How do you grip a surface where oily side chains sit right beside charges and amides? That is the problem posed by this site on a DUF3221 domain-containing protein from Eubacteriales. Covering hydrocarbon is generally favorable, but each polar group covered with it has to give up water.

Here is the target: MKCCSYKKGIIVEINKDISDEFIFITIAEDVNNIYTFVRLVYSNATIILDCEYNEISVEQLDLGDTVFVYHSNIMTMSIPPQTQAYIIEVK

And here is our starting antibody Fv: VH: QVQLVQSGAEVKKPGSSVKVSCKASGYTFNSRRFEWVRQAPGQGLEWMGIIWSHLGYTDYNQRFKGRVTITADESTSTAYMELSSLRSEDTAVYYCARLQLSSGIYSDLWGQGTLVTVSS VL: DIVMTQTPLSLSVTPGQPASISCRSSQSLPEDGGQLIIHWYLQKPGQSPQLLIYEISNRASGVPDRFSGSGSGTDFTLKISRVEAEDVGVYYCMQIFKIRKTFGQGTKLEIK

Co-folded model of the target and the binder:
Amino acid sequence: MKCCSYKKGIIVEINKDISDEFIFITIAEDVNNIYTFVRLVYSNATIILDCEYNEISVEQLDLGDTVFVYHSNIMTMSIPPQTQAYIIEVK
Amino acid sequence: QVQLVQSGAEVKKPGSSVKVSCKASGYTFNSRRFEWVRQAPGQGLEWMGIIWSHLGYTDYNQRFKGRVTITADESTSTAYMELSSLRSEDTAVYYCARLQLSSGIYSDLWGQGTLVTVSS
Amino acid sequence: DIVMTQTPLSLSVTPGQPASISCRSSQSLPEDGGQLIIHWYLQKPGQSPQLLIYEISNRASGVPDRFSGSGSGTDFTLKISRVEAEDVGVYYCMQIFKIRKTFGQGTKLEIK
Repeated sequence: MKCCSYKKGIIVEINKDISDEFIFITIAEDVNNIYTFVRLVYSNATIILDCEYNEISVEQLDLGDTVFVYHSNIMTMSIPPQTQAYIIEVK
Repeated sequence: QVQLVQSGAEVKKPGSSVKVSCKASGYTFNSRRFEWVRQAPGQGLEWMGIIWSHLGYTDYNQRFKGRVTITADESTSTAYMELSSLRSEDTAVYYCARLQLSSGIYSDLWGQGTLVTVSS
Repeated sequence: DIVMTQTPLSLSVTPGQPASISCRSSQSLPEDGGQLIIHWYLQKPGQSPQLLIYEISNRASGVPDRFSGSGSGTDFTLKISRVEAEDVGVYYCMQIFKIRKTFGQGTKLEIK
């Protein structure tokens, strides 16, 4: 059984205004191709690692950061598709 | 209140250039993506291009053959559209709009439009 | 290049009667079975365009429920169940492909 999926992208939006519990992070493999966009749900269970694998806070993410993301196999059918982020690795 | 306020009407000669500004104001919301759309008199809407203002990435409608340059100044929340080598058929109202990525990717806020007239 | 074809280009409707506007995309259907990204805009006289329907069928905030959108493949429809005087203007369908946008020619709605 495959437990998770993997996505690489550039952070194009960090939205804290929709929810008090969740932060919505949109990444794009190509910023000019919305078919490469994924909207990540960040929760208190999400782990963010820097390039040396040290845990960092969500407040240390910036637009333009390249990330590798480990996420749920379950994605919404919306555009962009939305999914739960498990691990966000900043490069 | 949140607004996109564009620069005033301009009259230009063929072969010259025009640069239209679009300033986001009213709220602290960050205007991160600007698009430009034009409308010739009595005609429909024509998409010109987009800028990701914080990142600097752009994309353009190829019908303009490289005559369009879109830039942004993050410190003033202002986007610019420059159209060079003006022709009479470039006479139009030029709109800027803000692209949202919240739910469904769409432009939710439009400027008031800027009339550019190209005449001899 | 993508061409969006609207029909009719002009529509005159008695208040309270329904209206229907069609939009067809020249783009081939997505290979993965996905849907085209289609929005509808209204430009009222003397105003900037405003969003009515996003992603085929979703009403934008503040849009009355008498407006509905539908469609699949390359054919899309905007319907107004009961036209009111405030609905006068030009309606545009618009397709997004990647990030680039293509508008239809517009449909002018008038009250008879």

The complexes are all computed models, and every binding outcome is a prediction drawn from them. Antibody residues carry H: for the heavy chain or L: for the light, target residues have no prefix, and numbering is sequential along each chain. Each mutant is made from the best design so far, the parent, and compared with it.

## Mutant 1: H:L55V

All told, H:L55V is predicted to bind far more weakly. In the parent, this CDR-H2 leucine rests against the target's L63; with valine, the model finds no reliable placement for the antibody. Valine is shorter and branches next to the backbone, so reach or loop shape may be at fault. We keep leucine.

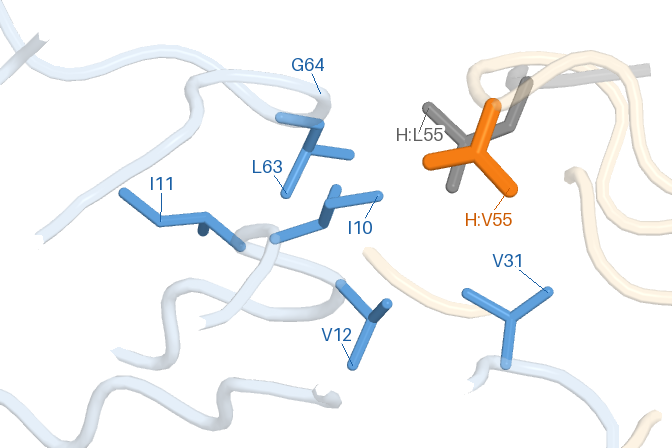
H:L55V near I10, V12 and L63, with the old side chain gray, the new one orange and target residues blue. These views use one predicted model apiece and draw its polar contacts as dashes; the text follows the consensus of the predictions, so the two can differ.

## Mutant 2: H:F29W and H:H54F

Together, H:F29W and H:H54F make predicted binding stronger. The CDR-H2 histidine touches only L63, whereas phenylalanine spreads across V12, L63 and G64, a plausible home for a nonpolar ring. In CDR-H1, H:F29 has no lasting contact and tryptophan just grazes I14. Elsewhere, H:R32 gains a salt bridge to D62, and H:L101 reaches V12. We cannot divide the credit, and both mutations go forward.

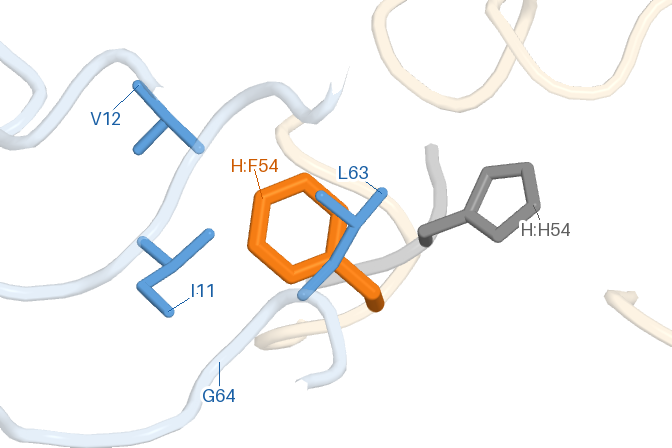
H:H54F beside V12, L63 and G64.

## Mutant 3: L:I37W and L:I99H

Taken as a pair, L:I37W and L:I99H are expected to bind far less tightly than the parent. L:I37 in CDR-L1 lies against I34 and I79, and L:I99 in CDR-L3 against N32. The mutant gives no trustworthy complex. Perhaps rings fit these spaces poorly, but either mutation could be responsible, and we drop both.

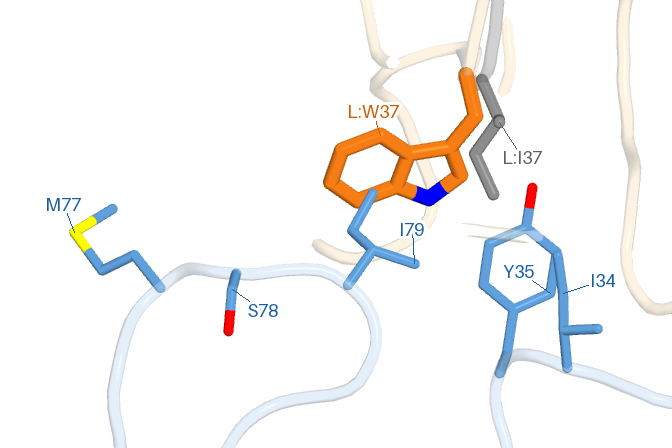
L:I37W laid onto the parent's pose, near I34, Y35 and I79.

## Mutant 4: L:E55F and L:K98R

Overall, the mutant with L:E55F and L:K98R is predicted to bind about the same. In CDR-L2, phenylalanine settles against I79, which glutamate only brushes. In CDR-L3, arginine loses lysine's contact with Y35 but keeps N33 and the main-chain hydrogen bond to I34. The changes may cancel, or both may matter little. The parent stays.

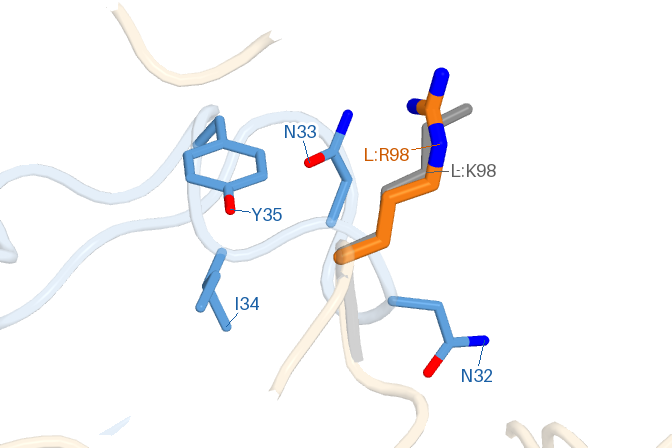
L:K98R alongside N33, I34 and Y35.

## Mutant 5: H:W52F

H:W52F leaves computed binding essentially unchanged. This CDR-H2 tryptophan covers V12, V31 and F37 and hydrogen-bonds to N32. Phenylalanine covers the same hydrophobic patch without that bond. Around it, H:T58 and H:D59 let go of N32 while H:Y57 picks it up, and H:L101 reaches T26. It looks like an even trade, so tryptophan stays.

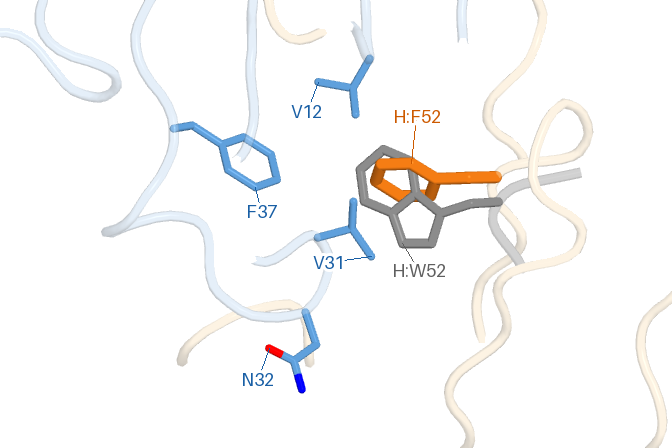
H:W52F among V12, V31, N32 and F37.

## Mutant 6: H:F54W and H:Y57V

Taken together, H:F54W and H:Y57V give a mutant predicted to bind less tightly. Tryptophan holds V12 and L63 but, despite its size, loses G64. Valine still meets V31, as tyrosine does. The H:R32 salt bridge to D62 goes, as does the H:S102 backbone bond to E13. Either CDR-H2 mutation might disturb the seating, and neither is kept.

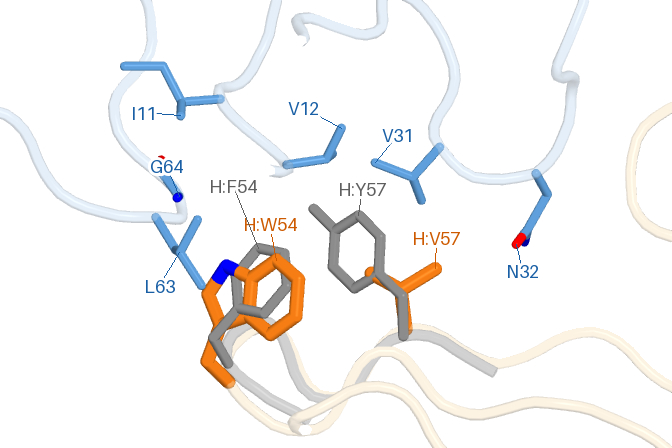
H:F54W and H:Y57V with V12, V31, L63 and G64.

## Mutant 7: H:W52H

All told, H:W52H binds more weakly in the model. Histidine finds a hydrogen bond to the backbone of V12, but gives up the packing against V12, V31 and F37 and the bond to N32. The salt bridges from H:R32 and H:R33 also disappear. A small polar ring seems a poor cover for this oily patch, so we pass.

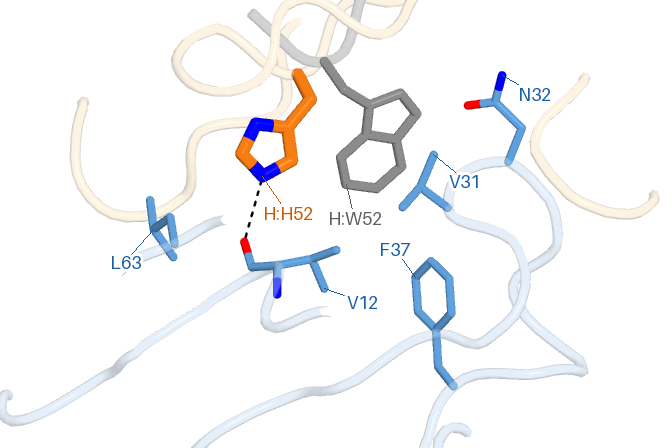
H:W52H facing V12, V31 and F37.

## Mutant 8: H:S102N

H:S102N makes no real difference to predicted binding. This CDR-H3 serine hydrogen-bonds to E13 and N15 through its side chain, and to E13 and R39 through its backbone. Asparagine keeps the N15 and R39 bonds and leans against N15, which may make up for losing E13. We retain serine.

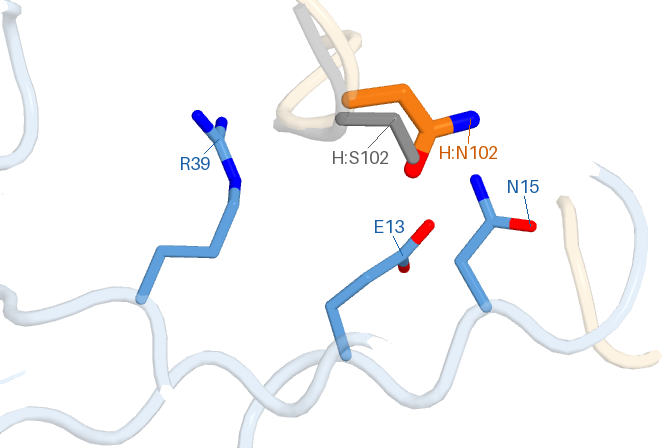
H:S102N next to E13, N15 and R39.

## Mutant 9: L:I99N

Taken alone, L:I99N is expected to bind far less tightly than the parent. Isoleucine lies against N32, and you might think an amide would suit an amide neighbor. Yet no dependable binding arrangement emerges. Isoleucine's nonpolar bulk may support the interface or CDR-L3 itself, though its contact hardly explains so large a loss. It stays.

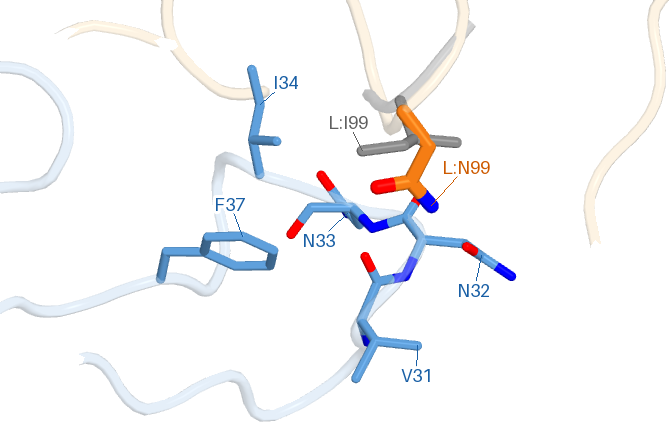
L:I99N laid onto the parent's pose, near N32, I34 and F37.

## Mutant 10: L:L29M

On balance, L:L29M is predicted to bind much as the parent does. This CDR-L1 leucine only skims Y35, and methionine makes no persistent contact. H:L101 loses its backbone bond to R39, apparently at little cost. The position looks peripheral, and we leave it alone.

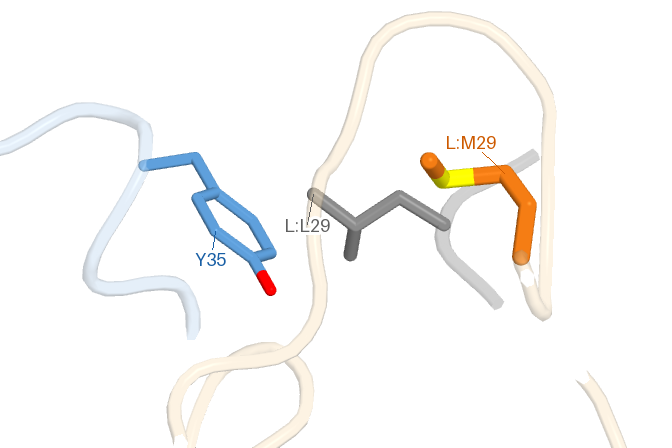
L:L29M shown with Y35.

## Mutant 11: H:G104Y

H:G104Y makes modeled binding weaker. Glycine sits just within reach of R39 and I79, while tyrosine finds no stable partner. H:I105 also loses P80, and H:L101 its backbone bond to R39. Glycine allows backbone shapes that other residues resist, and CDR-H3 may need that freedom here. We keep it.

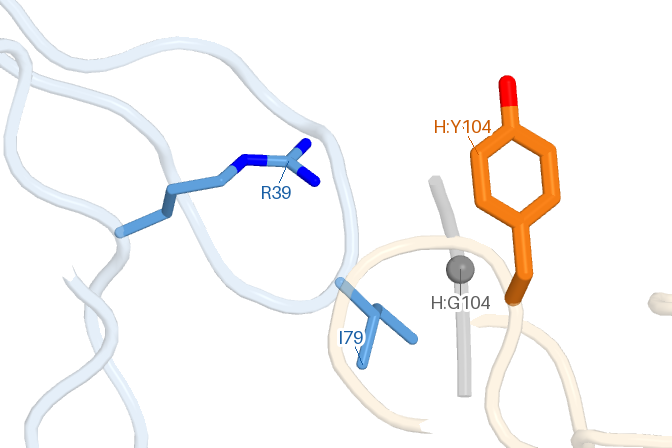
H:G104Y shown with R39 and I79.

## Mutant 12: H:L101H

On its own, H:L101H is predicted to bind less tightly. Leucine nestles against V12, E13 and F37 while its backbone bonds to E13 and R39. Histidine abandons all of these for I34, and H:R33 loses its hold on V12 and E13. New bonds to I14 and V31 appear elsewhere, suggesting that the polar ring shifts the antibody into a poorer fit. Leucine stays.

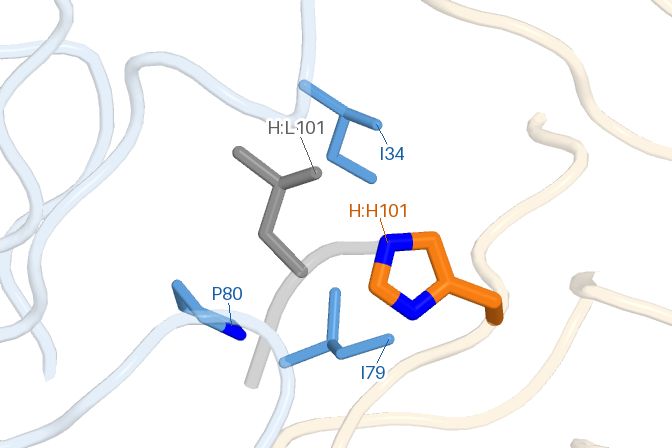
H:L101H near I34, I79 and P80, with the parent laid onto the mutant's pose.

## Mutant 13: H:R33I

All told, H:R33I is predicted to bind more strongly. This CDR-H1 arginine forms a salt bridge with E13 and a hydrogen bond to the V12 backbone, while isoleucine merely grazes V12. Even the bridge from H:R32 to D62 goes, so the contacts don't explain the gain. Possibly arginine pays more to shed water than its bonds return. This is our new parent.

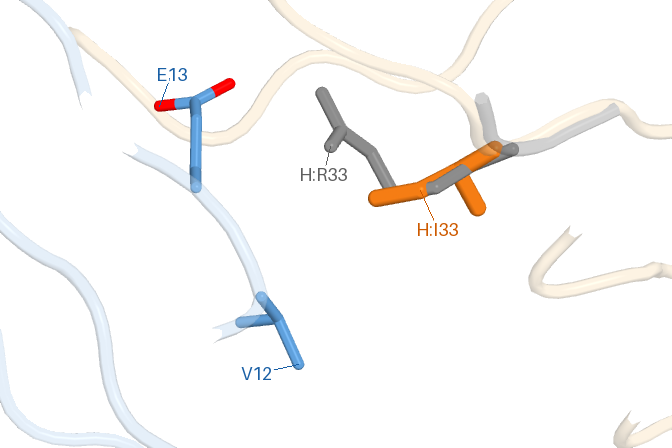
H:R33I beside V12 and E13.

## Mutant 14: H:W52L and H:F54W

H:W52L with H:F54W makes predicted binding much weaker. Leucine keeps V31 but loses V12, F37 and the N32 bond, and the new tryptophan keeps L63 but loses V12 and G64. Neither position now covers V12, which may account for the damage, though we cannot separate the mutations. Both are dropped.

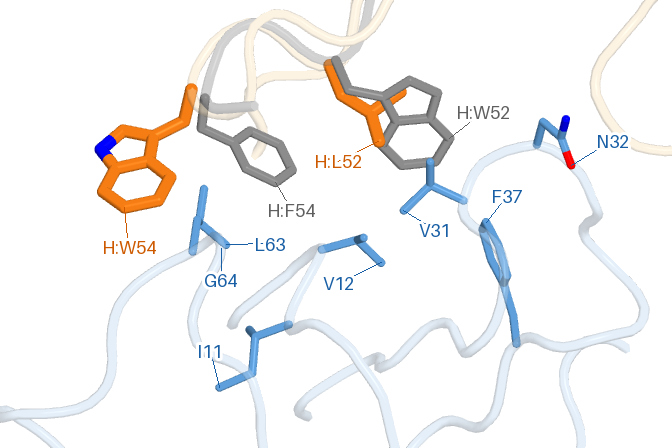
H:W52L and H:F54W around V12, V31, F37 and L63.

## Mutant 15: H:F54D

By itself, H:F54D is expected to bind less tightly than the parent. Aspartate retains L63 but loses V12 and G64, and neighboring H:L55 moves from I10 to L63. A short, charged side chain probably covers too little of this nonpolar surface and is costly to dehydrate. Phenylalanine stays.

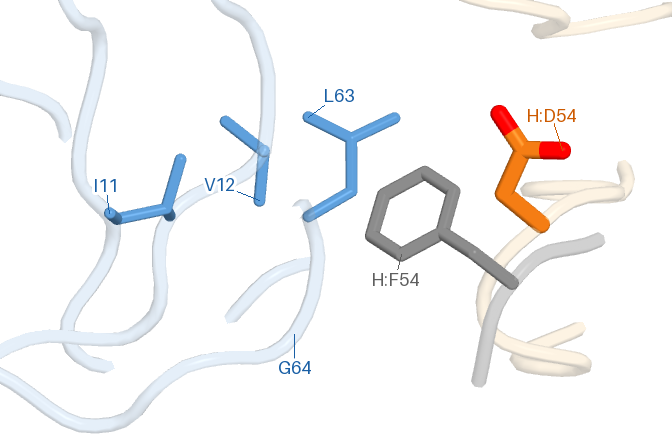
H:F54D near V12, L63 and G64.

## Mutant 16: H:W52F

Overall, H:W52F on the present parent is predicted to bind more strongly. Phenylalanine again preserves the packing against V12, V31 and F37 and gives up the N32 bond. This time CDR-H1 gains contacts: H:N30 forms a main-chain hydrogen bond with I14 and touches N15, while H:S31 meets E13.

The same mutation is neutral in mutant 5, and the two parents differ only by H:R33I. Perhaps the smaller ring lets CDR-H1 settle closer only once the arginine is gone. We carry it forward.

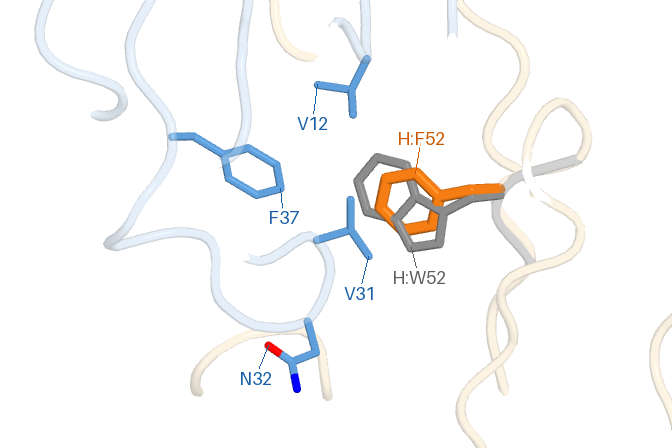
H:W52F with V12, V31, N32 and F37.

## Mutant 17: H:I105V

H:I105V leaves predicted binding about where it is. At this CDR-H3 position, both isoleucine and valine contact I34, I79 and P80. Both are branched and nonpolar, and the extra carbon seems dispensable. The parent is unchanged.

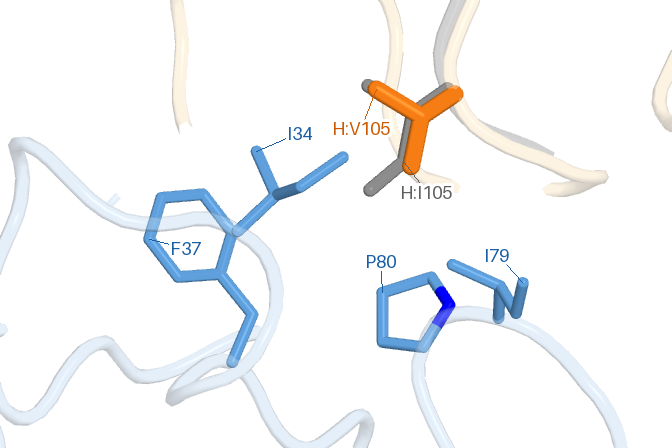
H:I105V against I34, I79 and P80.

## Mutant 18: L:I37K

Taken alone, L:I37K binds less tightly in the model. Isoleucine spans I34, Y35 and I79, whereas lysine holds only I79. L:L29 picks up Y35, apparently without making up the loss. A flexible, charged side chain is probably a poor match for this hydrophobic cluster, so we keep isoleucine.

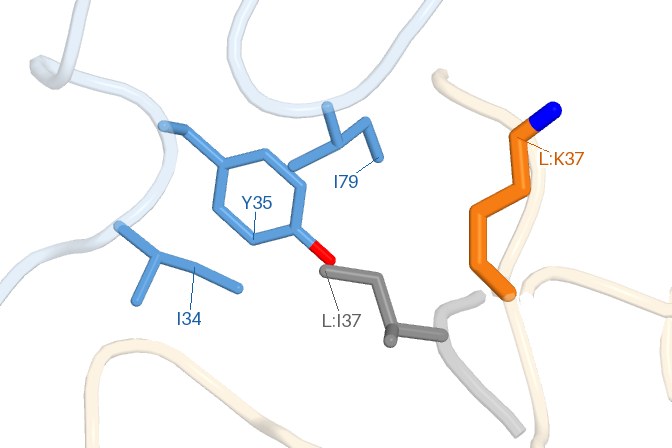
L:I37K beside I34, Y35 and I79.

## What this target wants

The best design is mutant 16, which carries H:F29W, H:R33I, H:W52F and H:H54F and is predicted to bind far more strongly than the start.

Here is its sequence: VH: QVQLVQSGAEVKKPGSSVKVSCKASGYTWNSRIFEWVRQAPGQGLEWMGIIFSFLGYTDYNQRFKGRVTITADESTSTAYMELSSLRSEDTAVYYCARLQLSSGIYSDLWGQGTLVTVSS VL: DIVMTQTPLSLSVTPGQPASISCRSSQSLPEDGGQLIIHWYLQKPGQSPQLLIYEISNRASGVPDRFSGSGSGTDFTLKISRVEAEDVGVYYCMQIFKIRKTFGQGTKLEIK

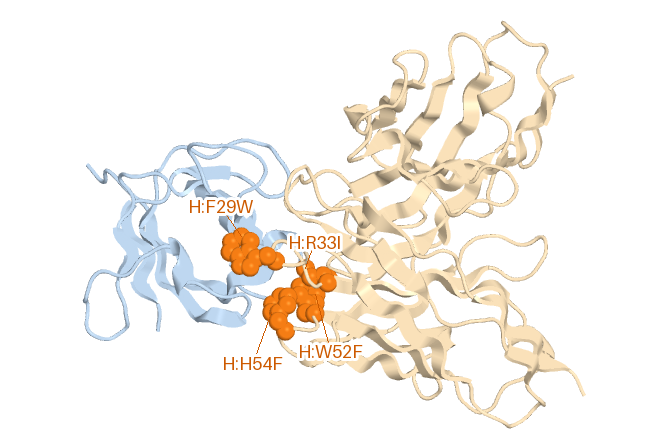
The whole final complex, with the target pale blue, the antibody pale orange and side chains that differ from the start as orange spheres.

The predictions favor well-fitted nonpolar cover for two patches. Around V12, F37 and L63, that means phenylalanines at H:52 and H:54 and leucine at H:101, with the H:55 leucine reaching I10. Around I34, Y35 and I79, it means isoleucine at L:37 and isoleucine or valine at H:105. Isoleucine is also favored at L:99, against N32, and over arginine at H:33.

The target's polar groups are met largely by backbone, from H:N30, H:L101, H:S102 and L:K98, helped by a small polar side chain at H:102.

The models argue against polar or charged replacements on the hydrophobic patches, against shortening H:L55 to valine, and against bulk in place of H:G104. They also suggest that a salt bridge need not earn its place, and that a neutral mutation deserves another look once its surroundings change.